Our target is the flagellar protein FlaF from Methylobacterium: MSYGASAYARVAQTALSPREAEAAVLIKAAGRLQTIQEDWQNQSGALNEALNFNQKVWTIIAGAATAPESQLPIEIKTSIAELSTFVFKRMIDTMIDPKAEKLSALININHQIAAGLRT

Our starting binder is a nanobody, numbered sequentially along its chain: QVQLVETGGGLVQAGGSLRLSCAASGNILSIIYAGWFRQAPGKQRELVAAIFGDGETKYADSVKGRFTISRDNTKGSVYLQMNSLKPEDTAVYYCAAPIKDTSGIIGQYWGRGTQVTVSS

Backbone model:
């Protein structure tokens, strides 16, 4: 599902536009959360670090979307603004009451936004 | 430059109350959410309460019914009212927020913390 995530990522990051770099980091954050979700019993100790990483990514994405110089289509800007509140709320809720199923929305949103940034 | 400063900590007897304040200053355009975290000696920092732009709040189970987070949008301040304090509430309390400055840059900011000590 990710666009050549392992060996491809280092080369693509040096050749990609800023929007492609944002998409790649969203996919990376989703991948870390997915690894934890799929092996919750052994990996849930890494949950808060993975959520903090996703929070840093979304802080950057939300900042980019609201910046005056942003070239993103208005529909994408609006979607990012609306979703950022949900993402931050879900991350806080998951930190307070950890459950693997709460990660699904975060993973899915990251993939959807990353796909939008690439089109 | 954006700064967060906590005040209101101190020593209080069990059953007492304290009100913490977090003042945000600098070139602030908007705040997505504000949260209070705490860290007791030898423990990891934990989220205590959060308030979002739409007014929704969330609380750790250990403080529900005793703590109230609120925000004064006019002053740009965030508060944590702590009632019925227990010795296990003893910690350094930090406010934190993702803040958009007037240059459009969003960063995650933390205050320096304020000590709360609850004696039995």

Every structure and every effect on binding we discuss comes from computation, with no experiment behind it.

## Candidate 1: K58W

Against the parent, meaning our best design so far, K58W is predicted to leave us with a poorer binder. K58, in the nanobody's CDR2, forms a salt bridge with target D93 and rests against I96. Tryptophan cannot supply that charge, a plausible reason for the loss, though the mutant has no reliable pose to inspect.

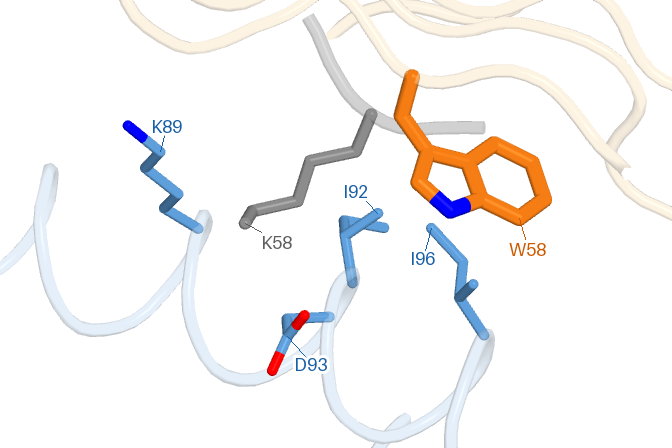
K58W near target K89, I92, D93 and I96, with the old side chain gray, the new one orange and target residues blue. Throughout, dashed lines are the polar contacts of just the one model drawn; the discussion ignores those that don't recur across predictions.

## Candidate 2: F52L

F52L is predicted to be neutral for binding. The CDR2 phenylalanine lies against target K89 and I92; leucine keeps only K89, and the pose shifts. A smaller hydrophobic group seems to suffice, but we keep the parent.

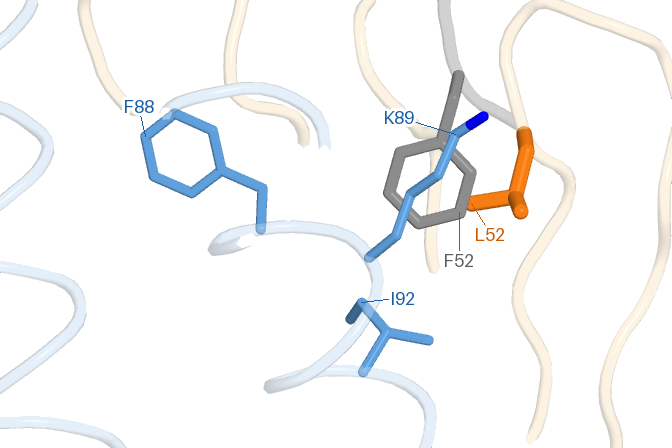
F52L with target F88, K89 and I92.

## Candidate 3: I32E

From I32E, we expect no real effect on affinity. Neither side chain at this CDR1 position steadily touches FlaF, yet the pose moves. Binder Y33 gives up target Q55 and I92 for T85, while binder A50 meets I92 and the backbone of binder R45 hydrogen-bonds to N52. These trades may cancel, and I32 stays.

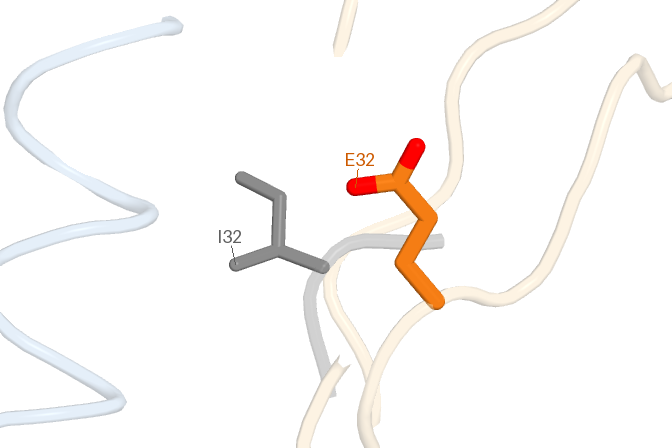
I32E, with the old binder laid onto the new pose and no target residue close enough to draw.

## Candidate 4: Y33K

The modelled complex bearing Y33K is likely looser than the parent's. This CDR1 tyrosine hydrogen-bonds to target Q55 and packs against F88 and I92. The mutant cannot be placed reliably, but a flexible, charged lysine is presumably a poor substitute for a ring on that hydrophobic surface.

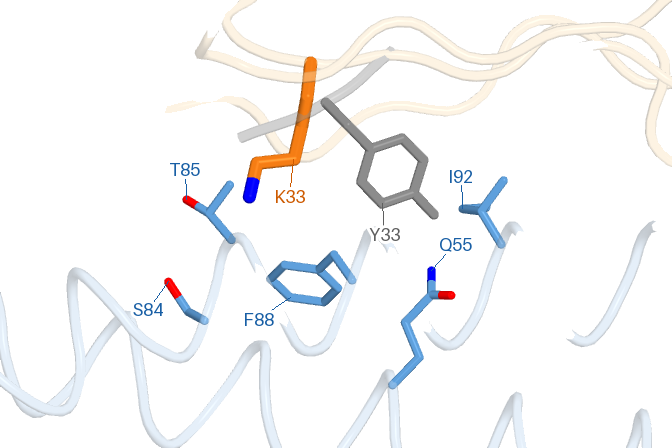
Y33K laid onto the earlier pose, with target Q55, S84, T85, F88 and I92.

## Candidate 5: G107D

With G107D in place, predicted binding rises. The CDR3 glycine has no steady contact, and aspartate only grazes target T59, which hardly explains the gain. Replacing glycine might restrain the loop. This becomes our new parent.

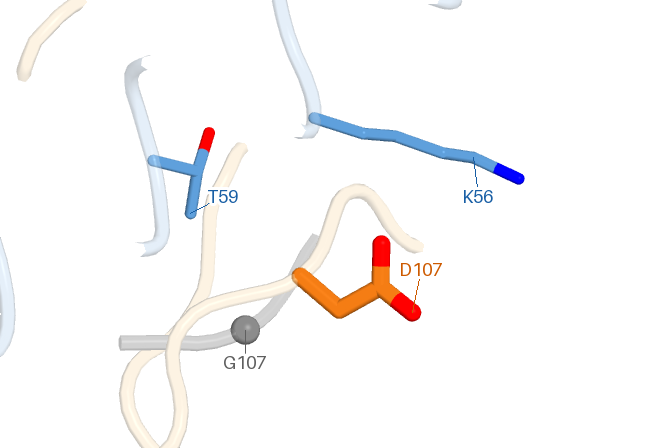
G107D with target K56 and T59.

## Candidate 6: K100R

Compared with that parent, K100R is predicted to leave binding essentially unchanged. The CDR3 lysine brushes target G63, T66 and A67, while arginine hydrogen-bonds to the G63 backbone. Both are long and positive, and they appear interchangeable here. We keep lysine.

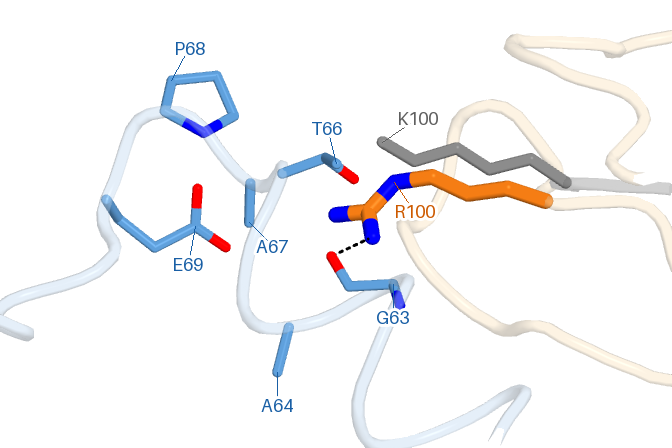
K100R with target G63, A64, T66, A67, P68 and E69.

## Candidate 7: Y33Q

Y33Q is computed to be strongly unfavorable for binding. The parent's tyrosine hydrogen-bonds to target Q55 and packs against both Q55 and I92; with glutamine, no dependable pose emerges. Glutamine and lysine can both donate hydrogen bonds, so the ring is probably what they are missing.

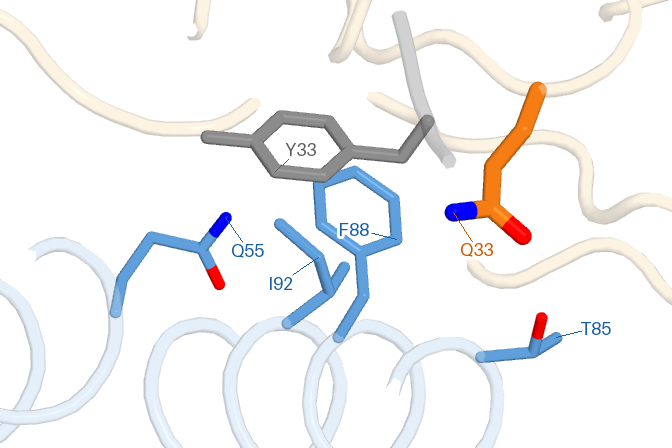
Y33Q with target Q55, T85, F88 and I92.

## Candidate 8: Y59E

No appreciable effect on affinity is expected from Y59E. At this CDR2 position, tyrosine and glutamate both just skim target I96, so there seems to be little to lose. The parent stands.

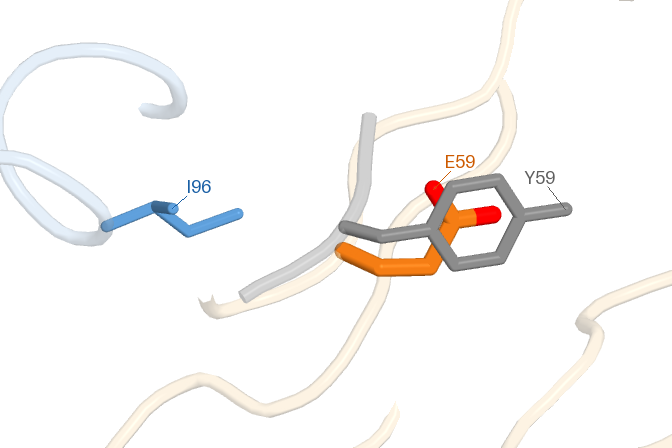
Y59E with target I96.

## Candidate 9: G104H

With G104H, the modelled complex is likely tighter than the parent's. Where the CDR3 glycine has no lasting contact, histidine packs against P68 in a target loop. Binder I106 also gains packing on target A62 and a backbone hydrogen bond to T59. The ring may help seat this stretch of CDR3, and we carry it forward alongside G107D.

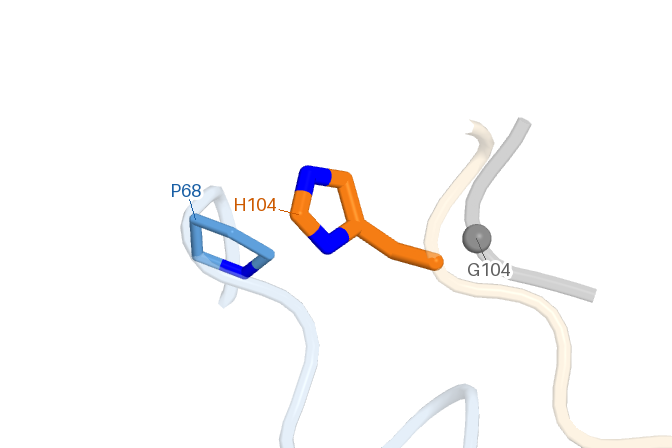
G104H with target P68.

## Candidate 10: K100H

Put K100H in, and predicted binding falls. In the current parent, this lysine hydrogen-bonds to target T66; histidine makes no steady contact. Binder H104 also loses target P68, and binder I106 loses A62 and G63. Since arginine is tolerated, the loop may depend on length or positive charge here.

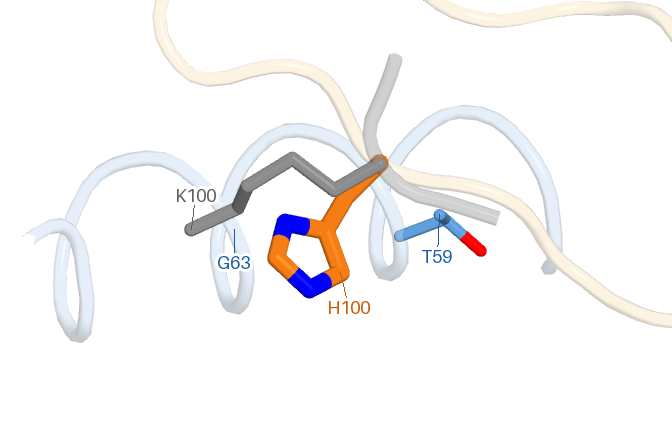
K100H, with the old binder laid onto the new pose, and target T59 and G63.

## Candidate 11: P98L

Against the parent, P98L is predicted to give a far better binder. The CDR3 proline scarcely reaches target T59, whereas leucine packs against Q55, T59 and F88. Elsewhere, binder K58 gains packing on target I96, binder L47 loses M95, and binder I106 loses its backbone bond to T59. Leucine probably fills an underused, partly hydrophobic space, and it joins the parent.

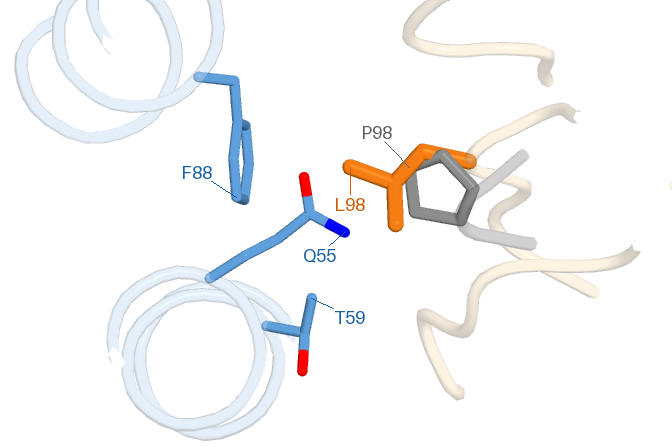
P98L with target Q55, T59 and F88.

## Candidate 12: A50V

A50V comes out neutral for predicted binding. Alanine, in CDR2, lightly touches target I92 and I96, and valine packs properly against I92. The extra contact brings no clear benefit, so alanine stays.

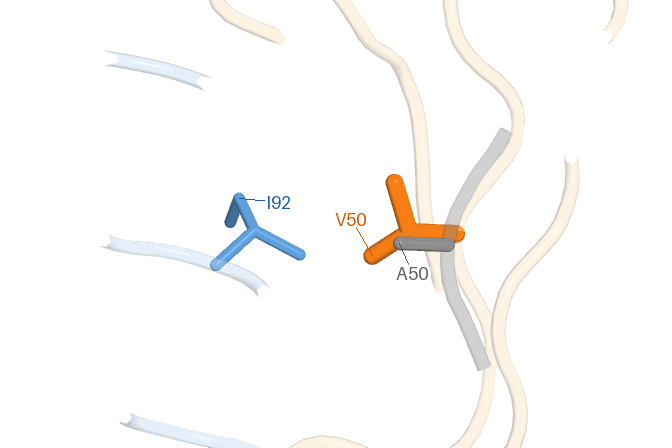
A50V with target I92.

## Candidate 13: F52Y

The expected effect of F52Y on affinity is severely detrimental. Tyrosine keeps phenylalanine's packing on target K89 and I92 and even hydrogen-bonds to the K89 backbone, although binder K58 loses target I96. These contacts hardly account for so large a drop. Perhaps the hydroxyl crowds the site or is costly to bury.

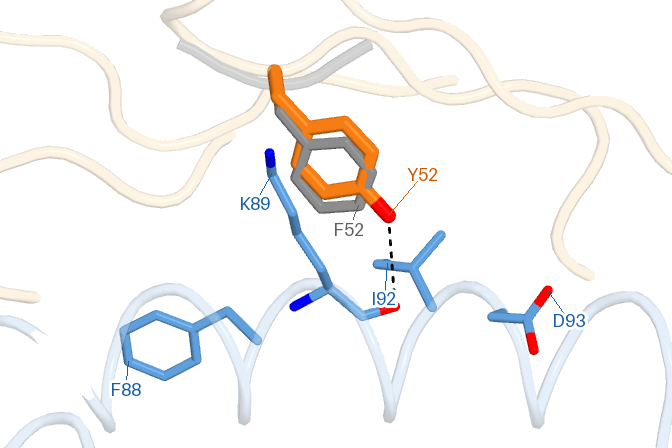
F52Y with target F88, K89, I92 and D93.

## Candidate 14: E56L

The complex bearing E56L is predicted to be about as tight as the parent's. This CDR2 glutamate forms a salt bridge with target K89, and leucine packs against the same lysine. Lysine offers a hydrocarbon stem as well as a charged tip, so one interaction may substitute for the other. We keep glutamate.

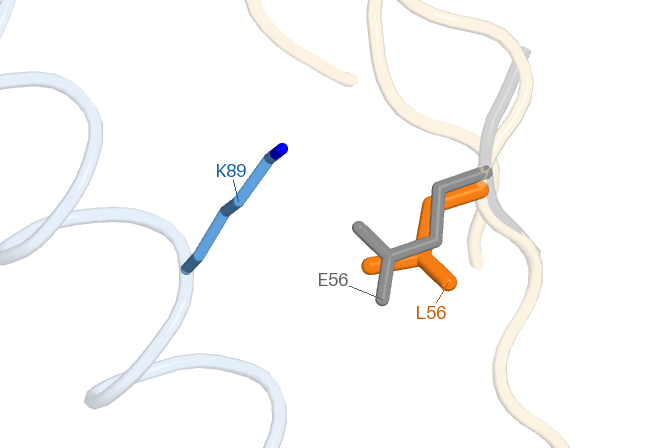
E56L with target K89.

## Candidate 15: Y59R

With Y59R in place, computed binding stays level, and the parent is retained. Arginine, like tyrosine, only grazes target I96. Neither sign of charge seems to matter at this position.

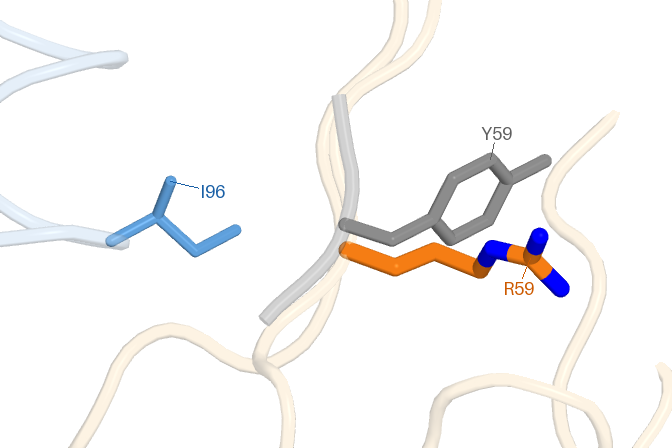
Y59R with target I96.

## Candidate 16: F52W

Relative to the parent, F52W is predicted to weaken the binder. Tryptophan still packs against target K89 and I92, but binder K58 now sits near target K102, a like charge. The larger ring may fit less well and nudge its neighbors into that repulsion.

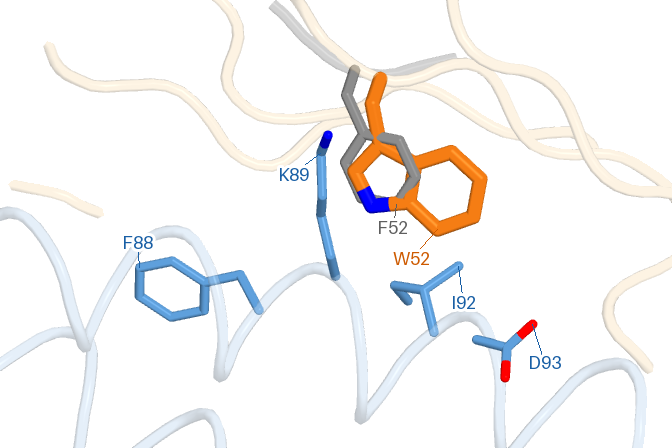
F52W with target F88, K89, I92 and D93.

## Candidate 17: Y59W

Y59W is modelled as neutral for binding. The contact with target I96 remains marginal, and although binder D61 is no longer close to the like-charged target D97, no clear gain follows. Tyrosine stays.

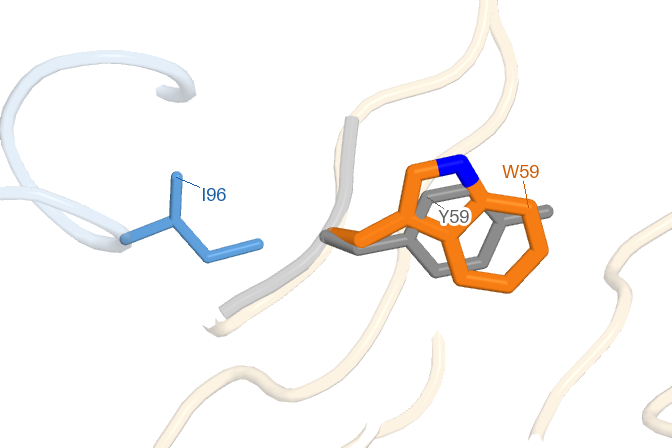
Y59W with target I96.

## Candidate 18: F52D

For F52D, we expect a sharply detrimental effect on affinity. Aspartate packs against target K89 and forms a salt bridge with it, but loses I92. Leucine loses I92 too, without penalty in the starting design, so the likelier problem is placing a charge in a site suited to hydrophobic groups.

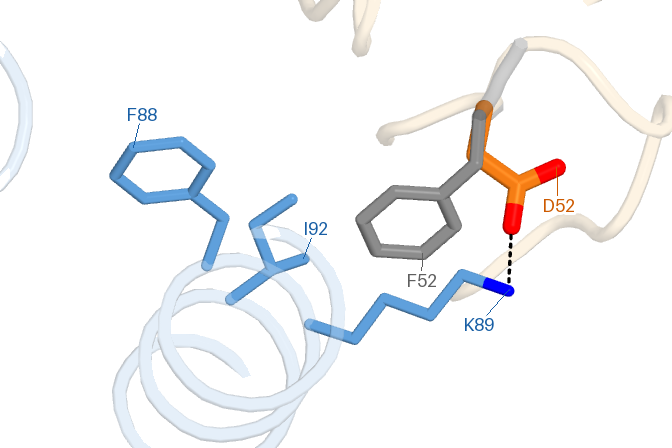
F52D with target F88, K89 and I92.

## What FlaF asks of a binder

Our best design is candidate 11, carrying P98L+G104H+G107D. It is predicted to bind far better than the start, with a confidently modelled interface.

Its sequence is: QVQLVETGGGLVQAGGSLRLSCAASGNILSIIYAGWFRQAPGKQRELVAAIFGDGETKYADSVKGRFTISRDNTKGSVYLQMNSLKPEDTAVYYCAALIKDTSHIIDQYWGRGTQVTVSS

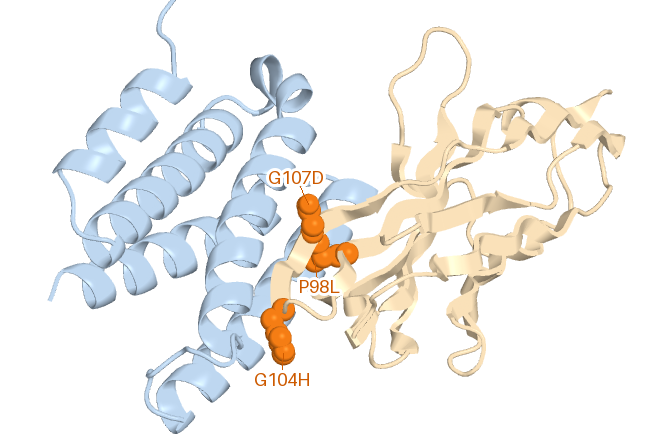
The final complex, with FlaF pale blue, the binder pale orange and the side chains that differ from the start as orange spheres.

The predictions favor hydrophobic cover over the target's helical surface around F88, I92 and I96. On the binder, that means tyrosine at 33, which also hydrogen-bonds to target Q55, and phenylalanine or leucine at 52, with framework L47 alongside. They also favor keeping binder K58 opposite target D93. Binder D54 and E56 pair with target K89, though leucine serves equally at 56.

The predicted gains all come from CDR3: above all leucine at 98 against target Q55, T59 and F88, then histidine at 104 against P68, and aspartate at 107 for reasons that remain unclear. Position 100 prefers lysine or arginine. Binder I106 adds packing on target T59, A62 and G63, and binder Q108 hydrogen-bonds to Q55, though neither is tested by mutation here.

Position 59 accepts varied side chains, and the mutations tried at 32 and 50 change little. What the predictions tell us to avoid is trading away the ring at 33, putting tryptophan at 58 or histidine at 100, and making 52 bulkier or more polar, even when that adds a hydrogen bond or a salt bridge.